User: What is the target?

Advisor: Feruloyl-CoA 6-hydroxylase, a flowering-plant enzyme, or possibly one domain of it. Its site combines a helix with exposed strands rich in nonpolar side chains. Every binding effect and structure here comes from prediction, not laboratory testing.

User: The target is: MKELSMRIVEMLGRSLKVDPSYYREYFVEGVLMLKCNFYPRCAEPEFTLGTGPHRDTNSHTILYQDDQVQGLQVFVDNQWKLVRPISHALVVAIGDTFQALTNKMYKSCLHRAVVNNEQERLSLAFFISPAEGKPIKAPEDLISIDKPRLYPEFTWSNLLYYIQNHYRADDATLQNFCKWLQST

The starting 67-residue minibinder is: MIIFKIPGDEVFSIKEFLKDSETLSAEEVEKQLEKIAKKMYKILKKQSKKSGGIVTEEYRLEDFKLN

Modelled complex:
């Protein structure tokens, strides 16, 4: 899984015409967290969310989900849309840290998990985070007069500290973190 | 493999993503994922029956054991 995760960021780097090693090097010493969720059937799914709306604060997340059961939703065009399960496919979600690493060329995904009344659901989420001490900075290749730097430099350690002490479950974590970092 | 372009319109299989890889096999990745899923399904379903709700477990992947 770690090598796959690094292959994914190399591909994302190529898509932005950035040297793939620029992003890969952030994750060689990074940590991979496995989060396993089990959602039982719910008789009244309209009254229960599985996991509430959020953006991932890490770099990117590889999601393995049951290919027969829908549950993942993304917020697009002011509405929640289901991510259809596809056999032999993984979902890759962009998080706040990779949004910062790309100067918002890739945007973090507002997403949630819903329950249903027909089937239980298992999901495996592999959360990829950069090395704690490496300064998170978008490469100069992505910066221009029309696209100035949007984020201060920070470390994954800075963001982890913020999450543990100031985090609120909302969709503005990166923005609030940047304000906090600049005020301290 | 599904790769989100925000809003996640692009879909790729693991096999398609790794088709030209010499060092990483799509079959081995899928086999590993299935083993993890089978193990965690049994554990979490049992826990969900006891708690009556949604169950979450977190691991550092380096500490996770299949056997």
């Amino acid at each position: 899984m770690k090598e796959l995760s690094m292959r994914i960021v190399e591909m994302l780097g190529r898509s932005l015409k950035v040297d793939p090693s620029y992003y890969r090097e952030y994750f060689v010493e990074g940590v991979l967290m496995l989060k396993c969720n089990f959602y039982p059937r719910c008789a009244e799914p309209e009254f229960t969310l599985g996991t509430g709306p959020h953006r991932d604060t890490n770099s990117h997340t590889i999601l393995y989900q049951d290919d027969q059961v829908q549950g993942l939703q993304v917020f697009v065009d002011n509405q929640w849309k289901l991510v259809r399960p596809i056999s032999h496919a993984l979902v890759v979600a962009i998080g706040d840290t990779f949004q910062a690493l790309t100067n918002k060329m890739y945007k973090s995904c507002l997403h949630r998990a819903v329950v249903n009344n027909e089937q239980e659901r298992l999901s495996l989420a592999f959360f990829i985070s950069p090395a704690e001490g490496k300064p998170i900075k978008a490469p100069e290749d992505l910066i221009s007069i029309d696209k100035p730097r949007l984020y201060p430099e920070f470390t994954w350690s800075n963001l982890l500290y913020y999450i543990q002490n100031h985090y609120r479950a909302d969709d503005a974590t990166l923005q609030n973190f940047c304000k906090w970092l600049q005020s301290t | 493999m599904i790769i989100f372009k925000i809003p996640g319109d692009e879909v790729f299989s693991i096999k398609e993503f790794l088709k030209d890889s010499e060092t990483l096999s799509a079959e081995e990745v899928e086999k590993q994922l299935e083993k993890i899923a089978k193990k965690m399904y049994k554990i979490l379903k049992k826990q969900s029956k006891k708690s009556g709700g949604i169950v979450t477990e977190e691991y550092r992947l380096e500490d996770f054991k299949l056997n």

I'll name binder residues and the target residues they touch. Phe4 contacts Val74, Val83 and Val91; Ile6, Ile94; Ser21, Arg7; Phe64, Leu34. With F4Q, I6F, S21D and F64Y, would the binder hold more firmly?

Advisor: No, less firmly, the prediction says. Phe6 takes over the target's valines and Asp21 forms a salt bridge with Arg7, but Tyr64 loses Leu34, perhaps offsetting those gains.

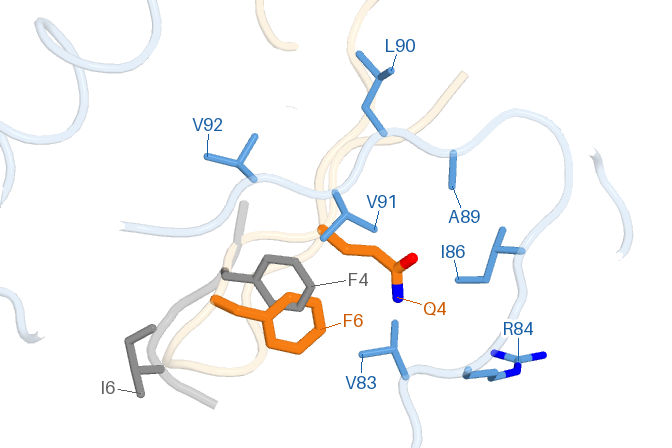
F4Q and I6F near target Val83 and Val91, with old side chains gray, new ones orange and target residues blue. In every panel, a dashed line is a polar contact in that particular model; the discussion ignores those that don't recur across predictions.

User: Pro7 has no steady partner. Should F4Y, P7A and F64I bind worse than the parent?

Advisor: Yes, it is predicted to be worse. Ile64 keeps Leu34, but Tyr4 loses Val74 and its backbone bond to Val92. A hydroxyl may suit that greasy patch poorly.

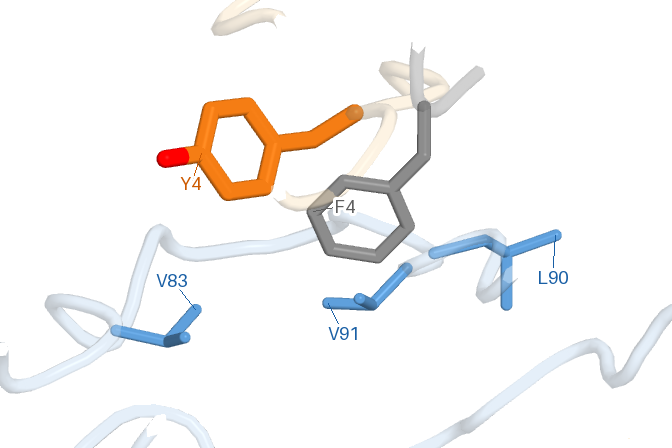
F4Y beside target Val83 and Val91.

User: Leu24 touches Glu3 and Leu4, while Val55 and Tyr59 pair with the backbone at Phe38 and Leu34. Are L24V, V55L and Y59I likely to strengthen binding?

Advisor: No, predicted binding weakens greatly. The pairing survives and the shorter Val24 loses Leu4, which hardly explains so large a drop.

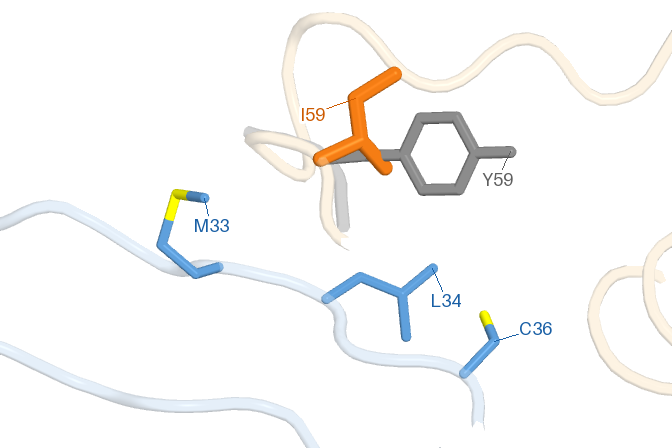
Y59I beside target Leu34 and Cys36.

User: Could P7F, L24R and Y59E, at positions we've already met, boost binding?

Advisor: No, they likely reduce it sharply, and no reliable complex emerges. Charges replacing side chains that rest on target Leu4 and Leu34 may be responsible.

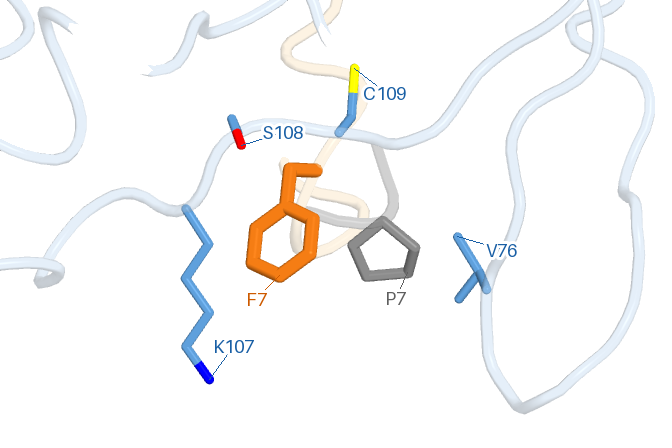
P7F near target Val76 and Lys107.

User: Ser21 hydrogen-bonds to Arg7, Glu30 to His88, and Leu44 lies against Cys36 and Phe38. Do S21R, E30M and L44D make a weaker binder?

Advisor: Yes, far weaker in the model, with no trustworthy placement. Plausibly, Arg21 repels target Arg7, Met30 forfeits a hydrogen bond and Asp44 buries a charge.

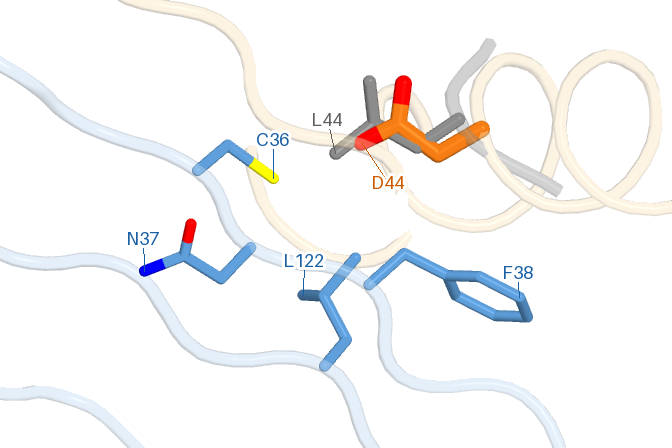
L44D beside target Cys36 and Phe38.

User: Val55 pairs with Phe38, Thr56 hydrogen-bonds to Asn37, and Arg60 touches Val31 and Met33. Would V55I, T56L and R60K tighten the grip?

Advisor: No, the predicted grip is far looser, and the binder's position is uncertain. Leucine cannot replace threonine's hydrogen bond, though the cause remains unresolved.

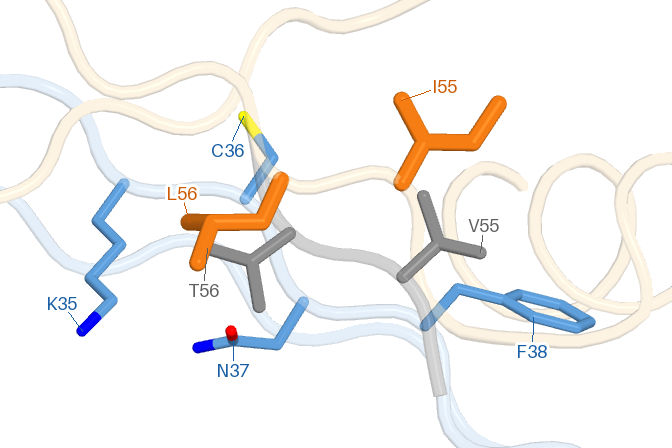
V55I and T56L, overlaid on the parent's pose, near target Asn37 and Phe38.

User: Ile6 touches Ile94; Leu24, Glu3 and Leu4; Ile54, Tyr39; Leu61, Leu32, Leu34 and Phe126. Should I6L, L24F, I54Y and L61Q bind worse?

Advisor: Yes, much worse by prediction. Leu6 reaches the valines and Tyr54 bonds to Asn37, but Gln61 retains only its backbone bond. Losing that nonpolar anchor may outweigh the gains.

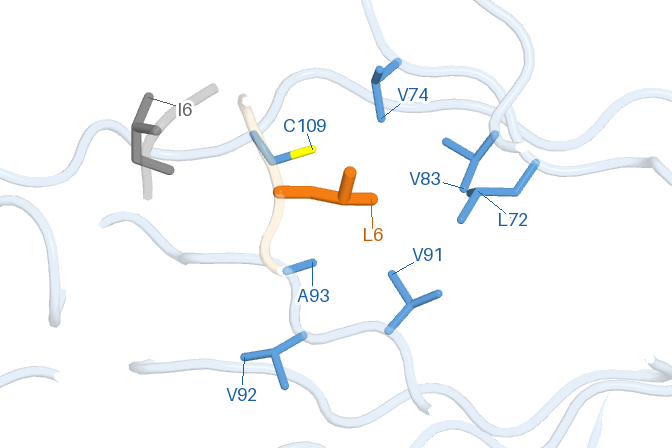
I6L among target Val74, Val83 and Val91.

User: Ile2 pairs with Leu90 and Val92, Ser13 grazes His88, and Val29 brushes Met1 and Leu4. Are I2G, S13V and V29T likely to help?

Advisor: No, they probably weaken binding. The binder shifts and Gly2 loses its steady contacts, perhaps because flexible glycine supports strand pairing poorly.

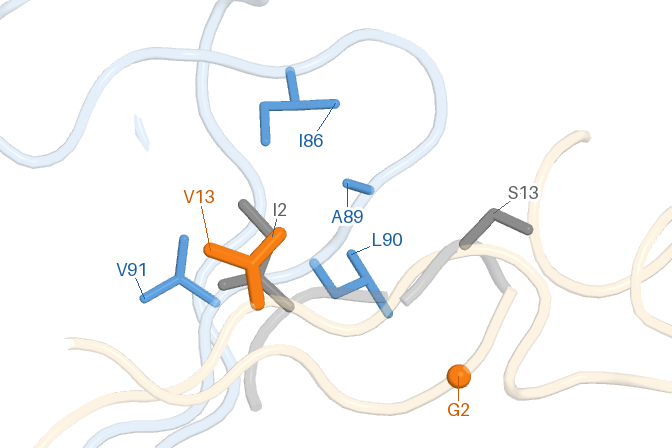
I2G and S13V near target Ile86 and Leu90.

User: Binder Met1 touches Ile8 and Leu90, Ile36 touches Leu124, and Pro7 is free. Could M1I, P7Y and I36F boost binding?

Advisor: No, a steep fall is predicted, without a dependable pose. The added rings might crowd the interface, but no contacts are available to confirm that.

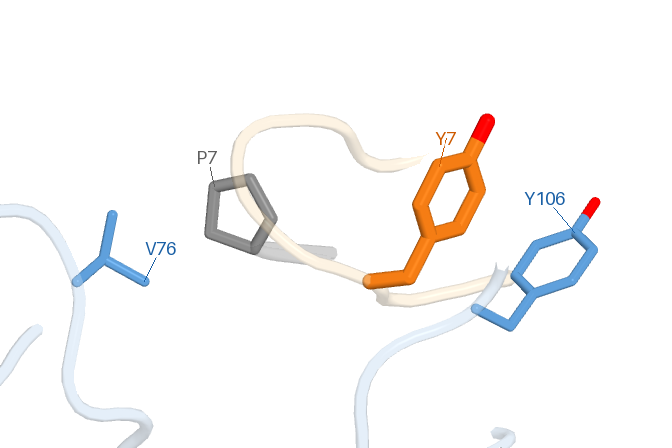
P7Y, overlaid on the parent's pose, near target Val76 and Tyr106.

User: Tyr41 contacts Phe38, Glu120 and Leu122; Glu57 pairs with Cys36; Glu58 touches Lys35. Do Y41R, E57P and E58D weaken the binder?

Advisor: Yes, it is modelled as weaker, although Arg41 forms salt bridges with Asp66 and Glu120, and Asp58 with Lys35. Proline may strain the strand, since neighboring binder Thr56 loses its bond to Asn37.

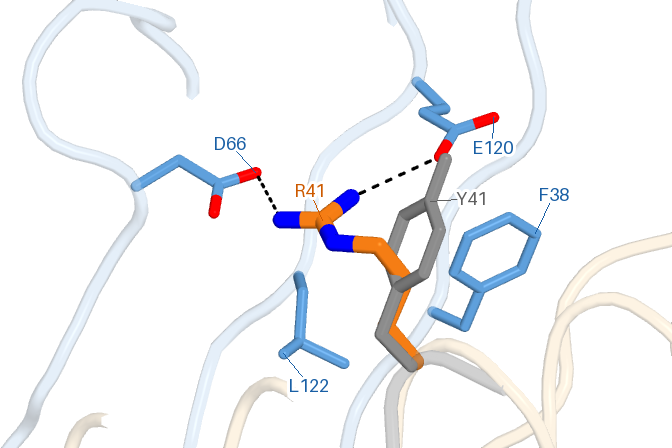
Y41R beside target Asp66 and Glu120.

User: Would Y41R hold more firmly than the parent if combined with E57A and L61A, which trims the leucine touching Phe126?

Advisor: No, less firmly, as computed. Arg41's salt bridges recur and Ala57 stays paired, but Ala61 loses Leu34 and Phe126, again suggesting that this position needs nonpolar bulk.

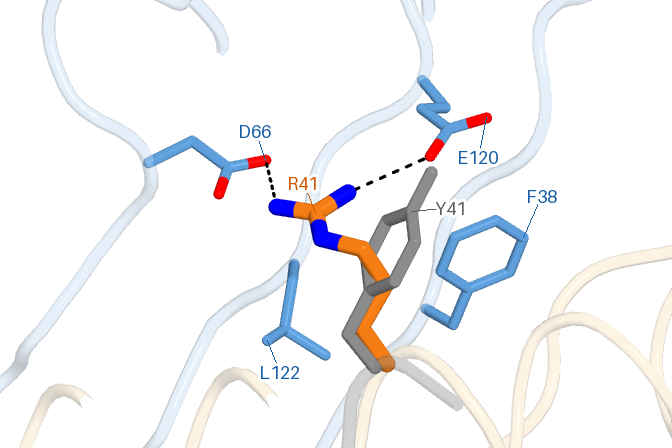
Y41R with target Phe38, Asp66, Glu120 and Leu122.

User: Asp9 has no steady partner, Ile54 touches Tyr39 and Gly50, and Glu57 pairs with Cys36. Should D9M, I54V and E57A bind worse?

Advisor: No, this mutant should bind better, according to the prediction, and becomes the parent. Met9 nestles among Leu72, Val83, Val91 and His111, while Val54 and Ala57 preserve their contacts. The pairing rearranges, with binder Gly8 and Glu10 now bonding to Ile94 and Val92. Swapping a charge for a side chain that fills a greasy pocket plausibly drives this.

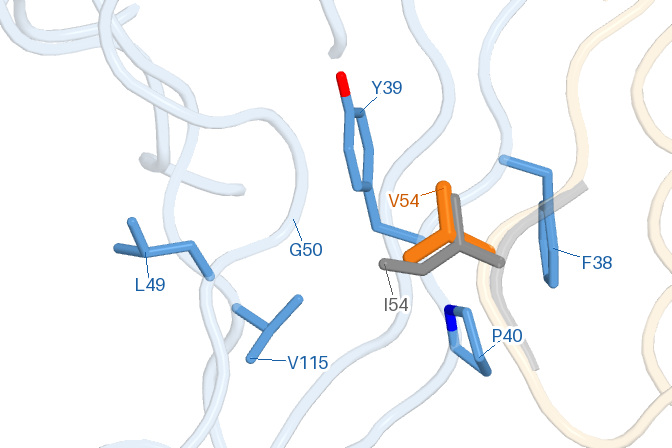
I54V beside target Tyr39 and Gly50.

User: Now Pro7 touches Val76, Met9 fills that pocket, Glu10 pairs with Val92, and Glu58 bridges to Lys35. Are P7V, M9T, E10Y and E58D likely to strengthen binding?

Advisor: No, they are probably neutral, so the parent stays. Thr9 touches only Val74, but Tyr10 adds packing on Ile94 and Tyr106, possibly compensating. Asp58 keeps the bridge.

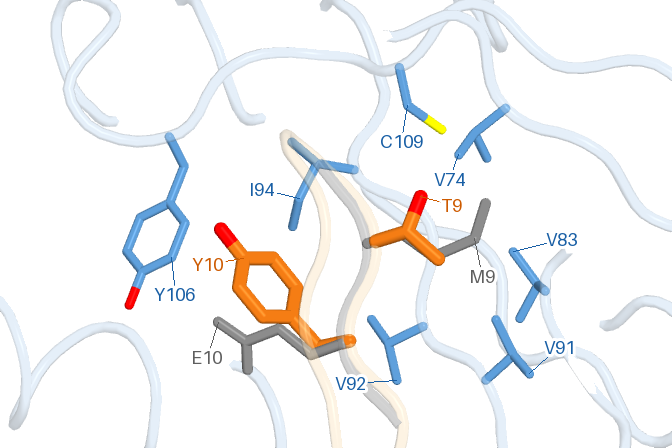
M9T and E10Y near target Val74, Ile94 and Tyr106.

User: Ile6 now touches Val74, Tyr41 contacts Phe38 and Glu120, and Thr56 meets Lys35 and Asn37. Could I6F, Y41R and T56S boost binding?

Advisor: Yes, a boost is predicted, and all three are carried forward. Phe6 spans Val74, Val76 and Val83, Arg41 bridges both acids, and Ser56 still bonds to Asn37. Broader packing and charge pairing may both help, though I6F and Y41R also appear in losing mutants, so context matters.

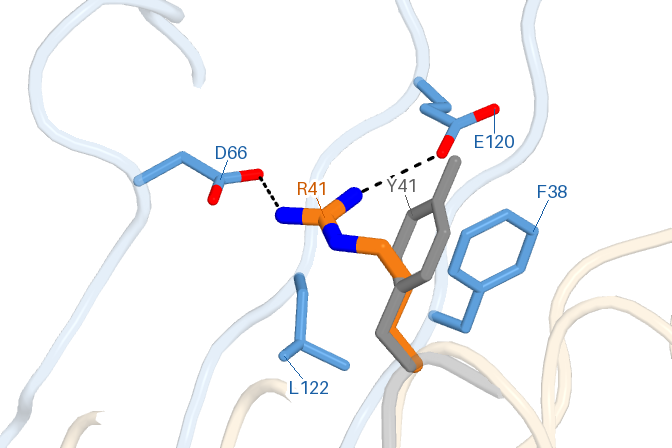
Y41R near target Asp66, Glu120 and Leu122.

User: Phe4 now rests on Arg84 and Ile86, Glu10 pairs with Val92, Phe12 touches Val92, and Ile36 touches Leu124. Do F4Q, E10I, F12I and I36M make a weaker binder?

Advisor: No, a stronger one in the model, making this the parent. Gln4 bonds to Arg84's backbone, Ile10 packs against Val92, Ile12 adds Ile8 and Leu90, and Met36 reaches Phe126. Isoleucine favors strands and suits this nonpolar surface, although no single mutation can take the credit.

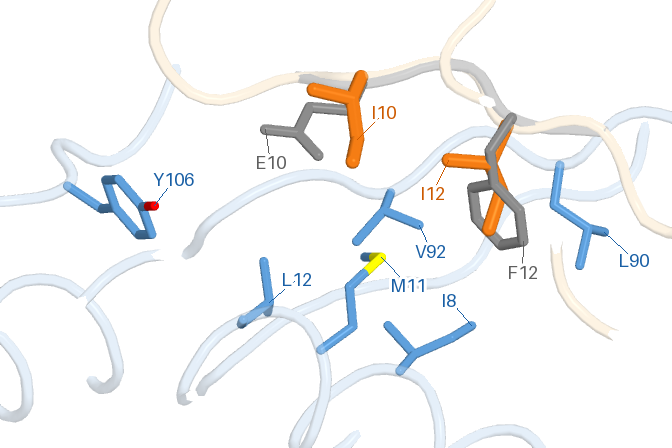
F12I and E10I near target Ile8, Leu90 and Val92.

User: Ile3 touches Ile86; Phe17 lies on Leu4, Arg7, Ile8 and Met11; Ala57 pairs with Cys36. With I3G, F17Y and A57V, would it hold more firmly?

Advisor: No, predicted binding is weaker. Tyr17 adds hydrogen bonds to the target helix's backbone, but Gly3 loses Ile86, and binder Ile10 and Ile12 stop packing on Val92. The lost packing may matter more.

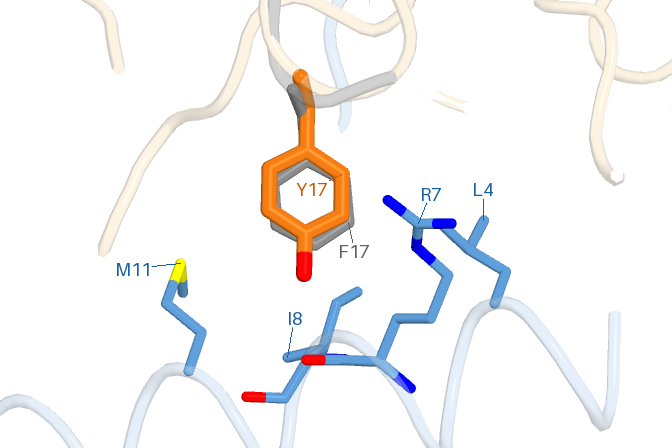
F17Y against target Leu4, Arg7, Ile8 and Met11.

User: Gln4 bonds to Arg84, Phe17 covers that helix, and Leu61 touches Met1, Leu32 and Phe126. Should Q4K, F17V and L61E bind worse?

Advisor: Yes, far worse, the model indicates. Lys4 has no steady partner, Val17 loses Arg7 and Met11, and Glu61 gains a salt bridge to Lys2 but loses Phe126. One charge pair seemingly cannot replace so much packing.

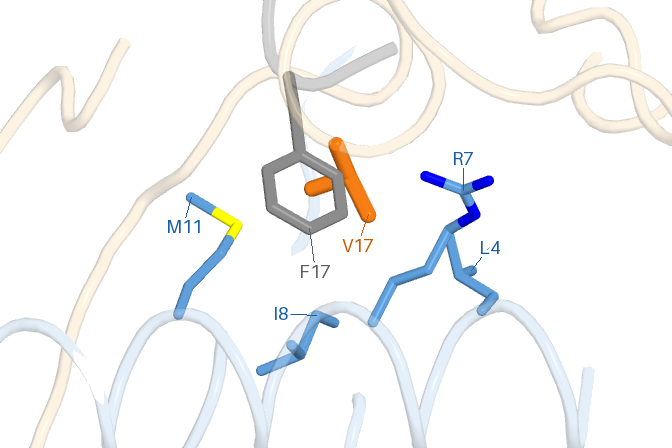
F17V beside target Leu4, Arg7, Ile8 and Met11.

User: Which design comes out best?

Advisor: The one carrying F4Q, I6F, D9M, E10I, F12I, I36M, Y41R, I54V, T56S and E57A. It is predicted to bind far better than the start, with a confidently modelled interface.

Its sequence is: MIIQKFPGMIVISIKEFLKDSETLSAEEVEKQLEKMAKKMRKILKKQSKKSGGVVSAEYRLEDFKLN

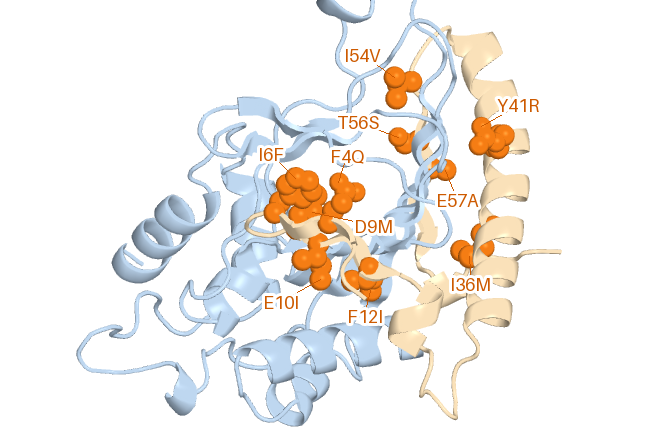
The whole final complex, with the target pale blue, the binder pale orange and changed side chains as orange spheres.

User: What does this target want from a binder?

Advisor: The predictions favor backbone pairing along two target strands, Leu32 to Phe38 and Leu90 to Ile94, reinforced by nonpolar packing. On the binder, that means Phe6 over the valines, Met9 in the pocket, isoleucines at 10 and 12, Phe17 and Leu24 against the helix, Leu44 on Phe38, and Leu61 on Phe126. Polar partners complete the interface: Ser21 for target Arg7, Glu30 for His88, Arg41 for Asp66 and Glu120, and Glu58 for Lys35.

Because mutations come in groups, individual preferences are inferences. Still, the predictions argue against shrinking Phe17, making position 61 small or polar, placing charges on greasy patches, and replacing contacting strand residues with glycine or proline.